The target is a bacterial SCP2 domain-containing protein, or possibly one domain of it. The site combines a methionine-rich helical surface with a short strand and the adjoining loops.

Target sequence: MDLATLTAGMKERIEAKPAFGNSVKFDFGDAGKIHIDGKNGNTVTNDDGAADCTLKIALGDFIDMVEGRLNGMNAFMSGKLKVDGDMSVAMKLQSIIG

The binder is a 124-residue nanobody (VHH), which starts as: QVQLVESGGGMVQPGGSLRLSCAASGFTISGYFMSWVRRAPGKGPEWVSTISDKGDLTSYADSVKGRFTISRDNAKNTLYLQMNSLKPEDTALYYCTAIPARSEYGLTPEDLYWGQGTQVTVSS

Backbone model:
């Protein structure tokens, strides 16, 4: 699964949900970014913009999370996930990621 | 001087209840998300529950949903975990940890405050 496919899946996952209310960015390093703007209709892009919360994680570990093989808090506790910004935004993401 | 001290662990039969406490000193928990993490024999750490700094957001591992309730009293600087319908698989050393509500530098587990843990043993 590449970034483009993952981004398309994220768009489908979020369009059916109420506006998230915050912005969040997943930072996969050299593999790219997924930016979700929950202040404007849950818009999903690959742009590197500002966000209320940035989640730094390897692309492979993120795929494991969205497929249910890795719990987000356990990823954080094992050092696979780093969190910048507003922790409450990170907590709200569990309903979206799974 | 920062310290988290867990208490309330013990031995209990399956189906029983326990209430864990985590008392903080040297800092105020009002700016922190608080979590319970447990370590069962022969296993790595397992996240149990988290409560936001204001108490308005809570989250639970699937294995404890409906049985455990996290709460906090910021005025008493204390975190709680009410554990009902306990099972043998809940046997573990239970730690509390304090997670800053905001971070500027990619927060990791090494940046957190940790307690020493309280033992919970569920056996007939």
């Amino acid at each position: 699964m590449d970034l483009a496919t993952l981004t398309a899946g994220m768009k489908e996952r979020i369009e059916a949900k109420p506006a998230f209310g915050n912005s969040v960015k997943f930072d996969f390093g050299d593999a790219g970014k997924i930016h979700i703007d929950g202040k404007n209709g849950n818009t999903v892009t690959n742009d590197d913009g500002a966000a209320d919360c940035t989640l730094k994680i390897a692309l492979g570990d993120f795929i494991d999370m969205v497929e249910g093989r890795l719990n987000g808090m356990n990823a954080f506790m094992s050092g696979k996930l780093k969190v910048d910004g507003d922790m409450s935004v990170a907590m709200k993401l569990q309903s979206i990621i799974g | 001087q920062v310290q988290l001290v867990e208490s309330g662990g013990g031995m209990v039969q399956p189906g029983g209840s326990l209430r864990l406490s985590c008392a903080a000193s040297g800092f105020t928990i009002s700016g922190y998300f608080m979590s319970w993490v447990r370590r069962a024999p022969g296993k790595g750490p397992e996240w149990v529950s988290t409560i936001s700094d204001k108490g308005d957001l809570t989250s639970y591992a699937d294995s404890v949903k409906g049985r455990f309730t996290i709460s906090r009293d910021n005025a008493k600087n204390t975190l709680y975990l009410q554990m009902n319908s306990l099972k043998p698989e809940d046997t573990a050393l239970y730690y509390c940890t304090a997670i800053p509500a905001r971070s500027e530098y990619g927060l990791t587990p090494e940046d957190l405050y940790w307690g020493q843990g309280t033992q919970v043993t569920v056996s007939s």

Residues are numbered sequentially along each chain, not by an antibody scheme. All structures and outcomes here are computed predictions, and none has been checked by experiment.

In the starting design, binder F33, T50 and L57 gather around target M91, while binder V37, P109 and W114 meet target M77. CDR3 covers target F76 and forms backbone hydrogen bonds along the target's V83 to M87 stretch. Each mutant is compared with the reference, meaning the best design so far, and a swap carries forward only when its mutant becomes the reference.

S59D, in CDR2, is predicted to be tolerated, with no real change. Serine hydrogen-bonds to target Q94, and so does aspartate. A glutamine amide can donate to either a hydroxyl or a carboxylate, which probably makes the two interchangeable here.

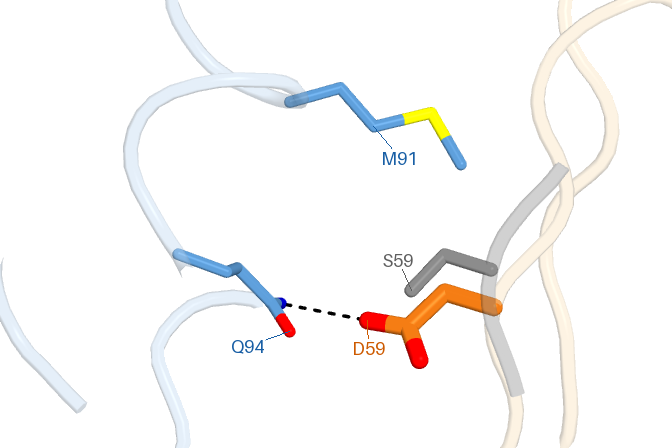
S59D near target M91 and Q94, with the old side chain in gray, the new one in orange and target residues in blue. The close-ups each come from a single predicted structure, whose polar contacts are dashed; the text follows the consensus of the predictions, so the two can differ.

L107E, in CDR3, comes out level with the reference. Leucine lies against target F76 and shares a backbone hydrogen bond with target V83, whereas glutamate only grazes both. Binder T108 and P109 also lose their contacts with target K82 and F76, respectively. Binder I99 now reaches F76, which may offset these losses.

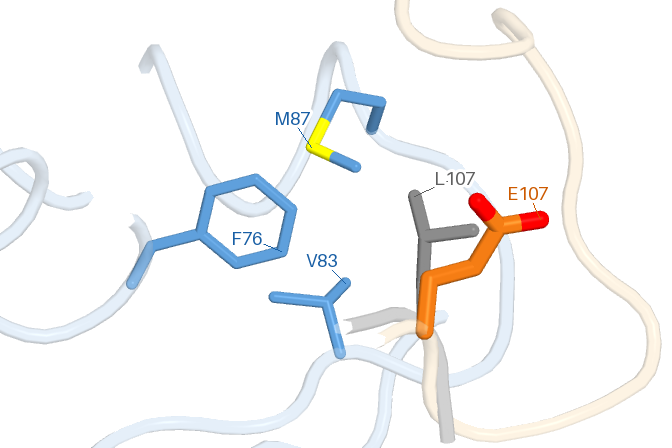
L107E beside target F76, V83 and M87.

F33I, in CDR1, comes out ahead in the prediction and becomes the reference. Phenylalanine contacts target M87, S88 and M91, and isoleucine keeps just the methionines. Binder S52 gains contact with target M91, and binder I99 with target F76, so the smaller aliphatic side chain may let the surrounding surfaces fit more closely. The gain comes despite lost polar links: the hydrogen bonds from binder W47 and Y105 to target N74 and D84, and the salt bridge from binder R102 to target D86.

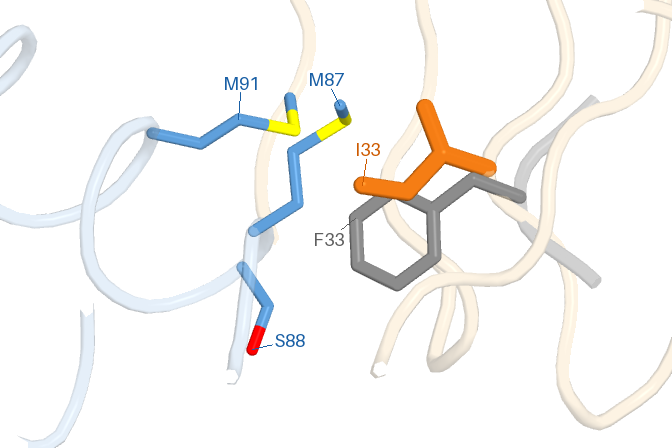
F33I with target M87, S88 and M91.

The CDR3 mutant D111T is expected to be a weaker binder. Neither side chain has a lasting contact with the target. Elsewhere, binder R102 regains its salt bridge and binder L107 meets target V83 and M87, while binder I99 loses M87. These shifts do not clearly explain the result, though the aspartate may help shape the loop.

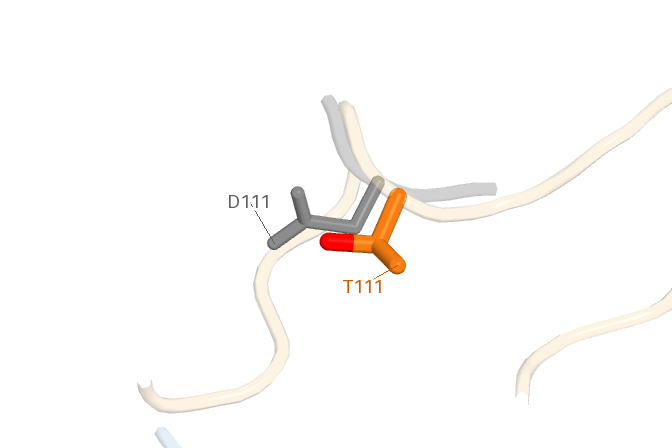
D111T, with no target residue near enough to be drawn.

S52Y, in CDR2, is predicted to be severely damaging. Serine sits against target M91 in the reference, but the mutant cannot be placed reliably on the target, so its contacts are unknown. A plausible reading is that a large aromatic ring has no room among the binder residues already surrounding that methionine.

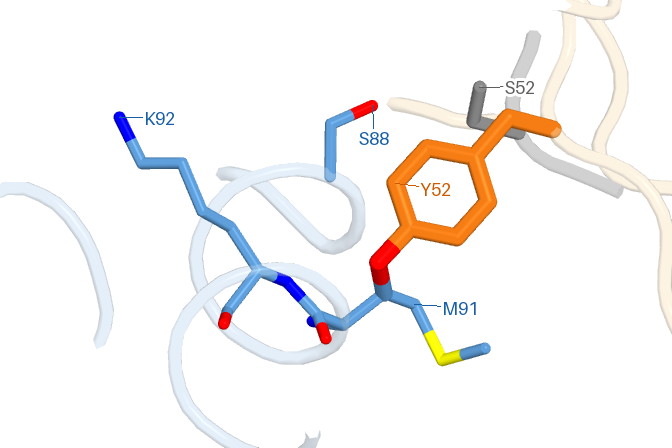
S52Y near target S88, M91 and K92.

Swapping one basic CDR3 residue for another, R102K leaves the prediction essentially unchanged. Arginine rests against target D86, and lysine keeps that contact and adds a salt bridge. The charges are complementary, but an ion pair costs both partners some hydration, which may cancel the benefit.

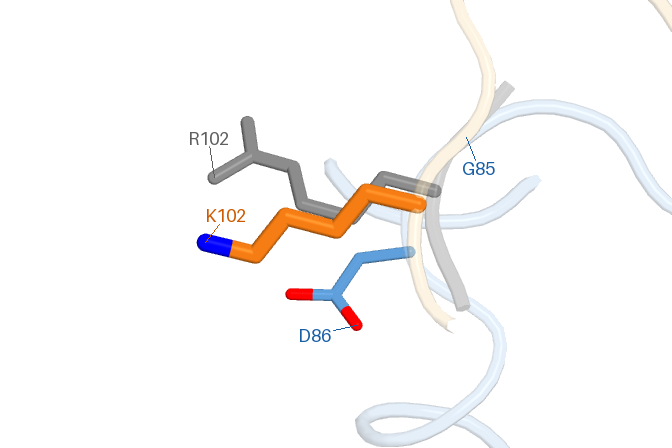
R102K next to target G85 and D86.

The CDR2 swap D53N is predicted to be neutral. Aspartate and asparagine each only brush target S88, so the negative charge appears to matter little. Binder W47 recovers its backbone hydrogen bond to target N74 and binder P109 returns to target F76, without a net advantage.

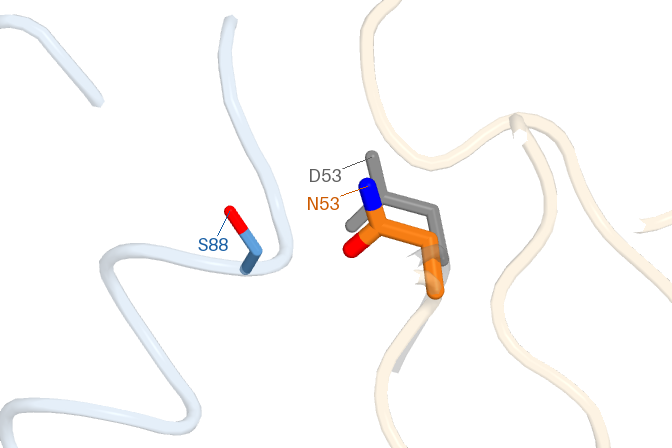
D53N and target S88.

With T108S, in CDR3, the nanobody is expected to bind about as well as the reference. Threonine leans on target K82, while serine, which lacks its methyl group, makes only glancing contact with target K82 and F76. The salt bridge from binder R102 to target D86 reappears. The methyl contact seems either minor or easily compensated.

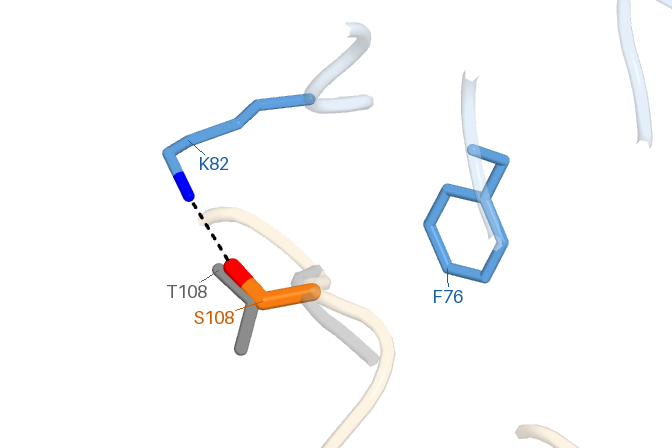
T108S alongside target F76 and K82.

Y105K, also in CDR3, comes out neither ahead nor behind. Tyrosine hardly reaches target D84, and lysine does no more, despite being opposite in charge to the aspartate. The salt bridge that does appear is again between binder R102 and target D86. The aromatic ring at binder position 105 looks dispensable.

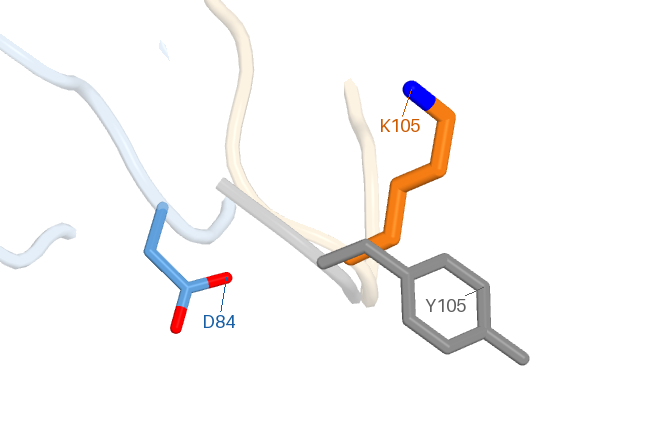
Y105K near target D84.

L107K is predicted to be tolerated, without a gain. Lysine preserves leucine's contact with target F76, probably through its long aliphatic stem, and keeps the backbone bond to target V83. It also hydrogen-bonds to the backbone of target G85. Binder R102 forms its salt bridge and binder L112 meets target M77, while binder I99 leaves target M87. Since both charges are accepted at this CDR3 position, it appears permissive.

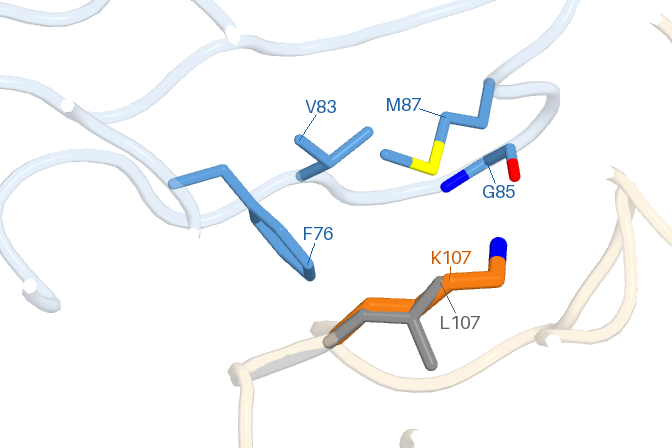
L107K among target F76, V83, G85 and M87.

The CDR3 mutant S103R ties with the reference in the prediction. The hydrogen bond to target G85 runs from backbone to backbone and survives the swap, which may be why so different a side chain is accepted. Binder R102 pairs with target D86 and binder L107 reaches target M87, to no overall effect.

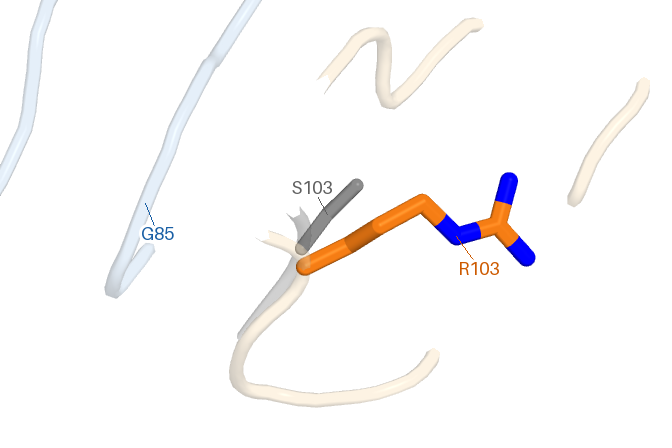
S103R beside target G85.

A101Y + Y105F, a double swap in CDR3, comes out far behind in the prediction. Binder residue 101 keeps its backbone bond to target M87, F105 gains a backbone hydrogen bond to target D84, and binder W47 and P109 regain target N74 and F76. However, binder I33 loses target M91, binder I99 loses F76, and binder R102 loses target D86. The bulk added at 101 may push these residues away, but neither swap is tried alone, so the blame cannot be assigned.

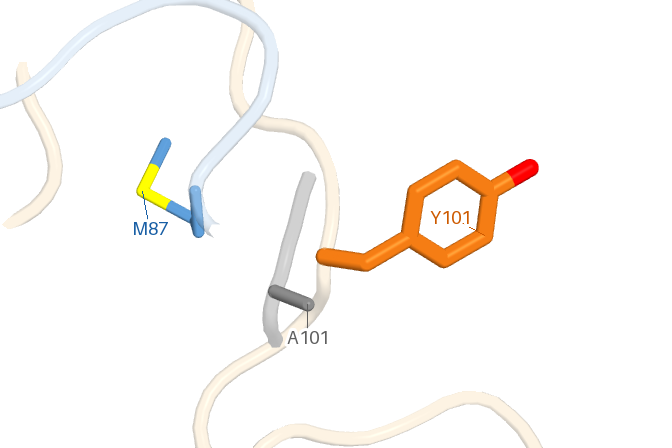
The A101Y swap with target M87.

S103Q is predicted to be damaging. The serine's backbone bond to target G85 disappears, and glutamine only skims target D84 and G85. Binder I99 also loses target M87, although binder W47 regains its bond to target N74. Size alone is an unlikely cause, since arginine fits here, and the lost backbone pairing is the better candidate.

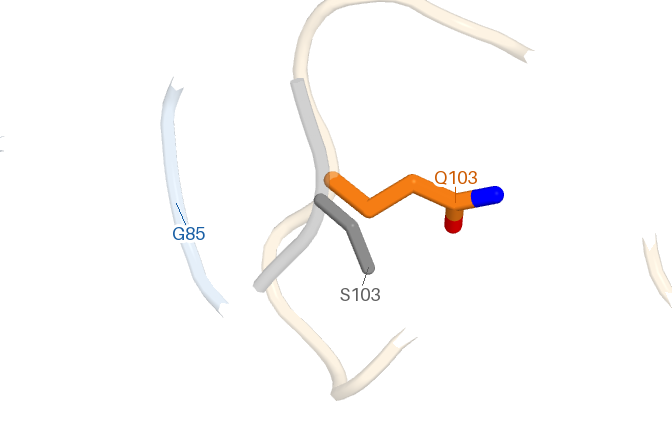
S103Q next to target G85.

At the same position, S103L is expected to match the reference. Leucine retains the backbone bond to target G85 and adds nonpolar contacts with target F76, V83 and M87. Binder Y105 reaches target T54 and K56, and binder W47 bonds to target N74. In exchange, binder I99, R102 and L107 lose target M87, D86 and F76, respectively. The leucine seems largely to take over surface that its neighbors already covered.

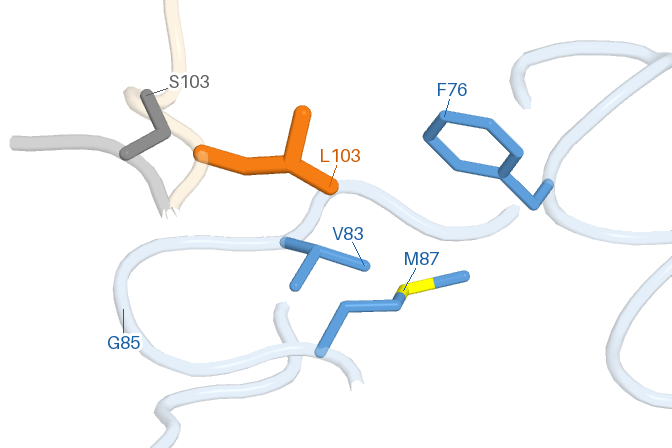
L103 from the S103L swap, with target F76, V83, G85 and M87.

The CDR3 pair I99V + Y105T is predicted to be advantageous, and both swaps join F33I in the reference. Valine, one carbon smaller than isoleucine, holds on to target F76 but loses target M87 in this model. Threonine, like tyrosine, has only marginal contact with target D84, and binder W47 recovers its backbone bond to target N74. Less bulk may help the loop settle, but the contacts offer no clear explanation and the credit belongs to the pair.

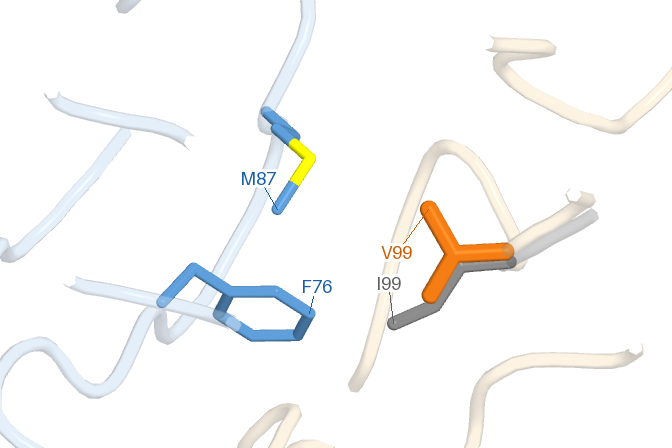
The I99V swap with target F76 and M87.

P109A, further along CDR3, is expected to give a stronger binder and is carried forward. Proline touches target M77 and G79 in the reference, and alanine keeps only the methionine. Lost contact does not itself explain a gain. Removing the proline ring may relax the loop backbone while leaving a methyl group to meet M77.

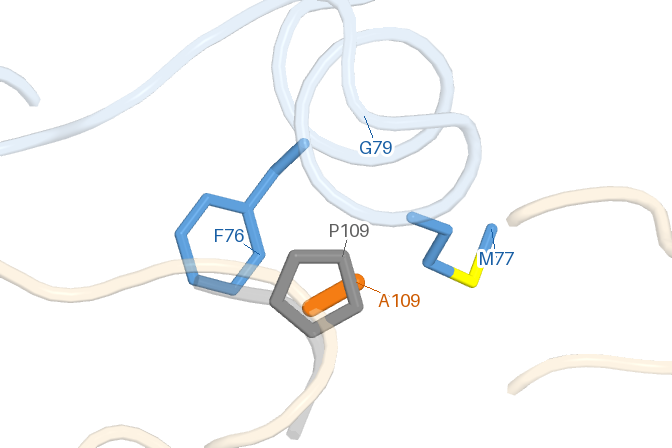
P109A near target F76, M77 and G79.

The best design overall is F33I + I99V + Y105T + P109A. It comes out far ahead of the starting nanobody in the prediction, and its interface is modelled with confidence.

Final sequence: QVQLVESGGGMVQPGGSLRLSCAASGFTISGYIMSWVRRAPGKGPEWVSTISDKGDLTSYADSVKGRFTISRDNAKNTLYLQMNSLKPEDTALYYCTAVPARSETGLTAEDLYWGQGTQVTVSS

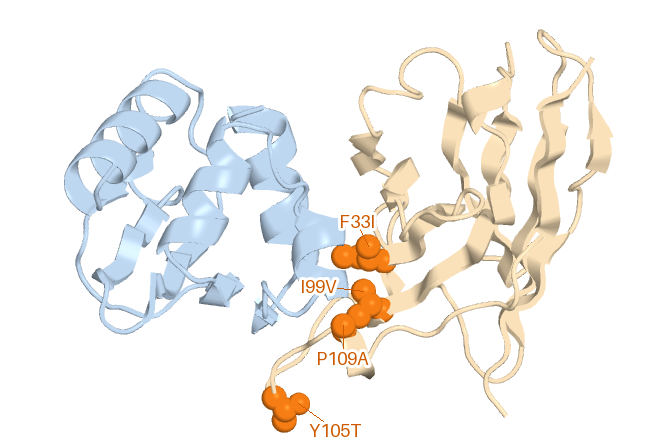
The whole final complex, with the target in pale blue, the binder in pale orange and the side chains that differ from the start as orange spheres.

Against this target, the predictions favor compact nonpolar side chains over the methionines and F76. In the final model, binder I33 spans target M87 and M91, with binder T50, S52 and L57 also around M91. Binder V99 touches both target F76 and M87, and binder L107 and L112 add to the cover on F76. Binder V37, A109 and W114 meet target M77, while binder W47 lies against target N71 and M73. The swaps support isoleucine over phenylalanine at binder position 33, a small residue at 52, alanine over proline at 109, and valine at 99 together with threonine at 105. The framework positions are never varied, so their preferences remain open.

The predictions also favor a CDR3 whose backbone follows the target's, with binder A101, S103 and L107 bonded to target M87, G85 and V83, respectively. At binder position 103, serine, arginine and leucine all keep that bond and do about equally well, whereas the bond at 107 can be lost without a net cost. Changing the charge at binder positions 53, 59, 105 or 107 brings no predicted advantage, and a salt bridge to target D86 does not track with improvement. The changes to avoid are tyrosine at binder position 52, glutamine at 103, threonine in place of D111, and the A101Y + Y105F combination.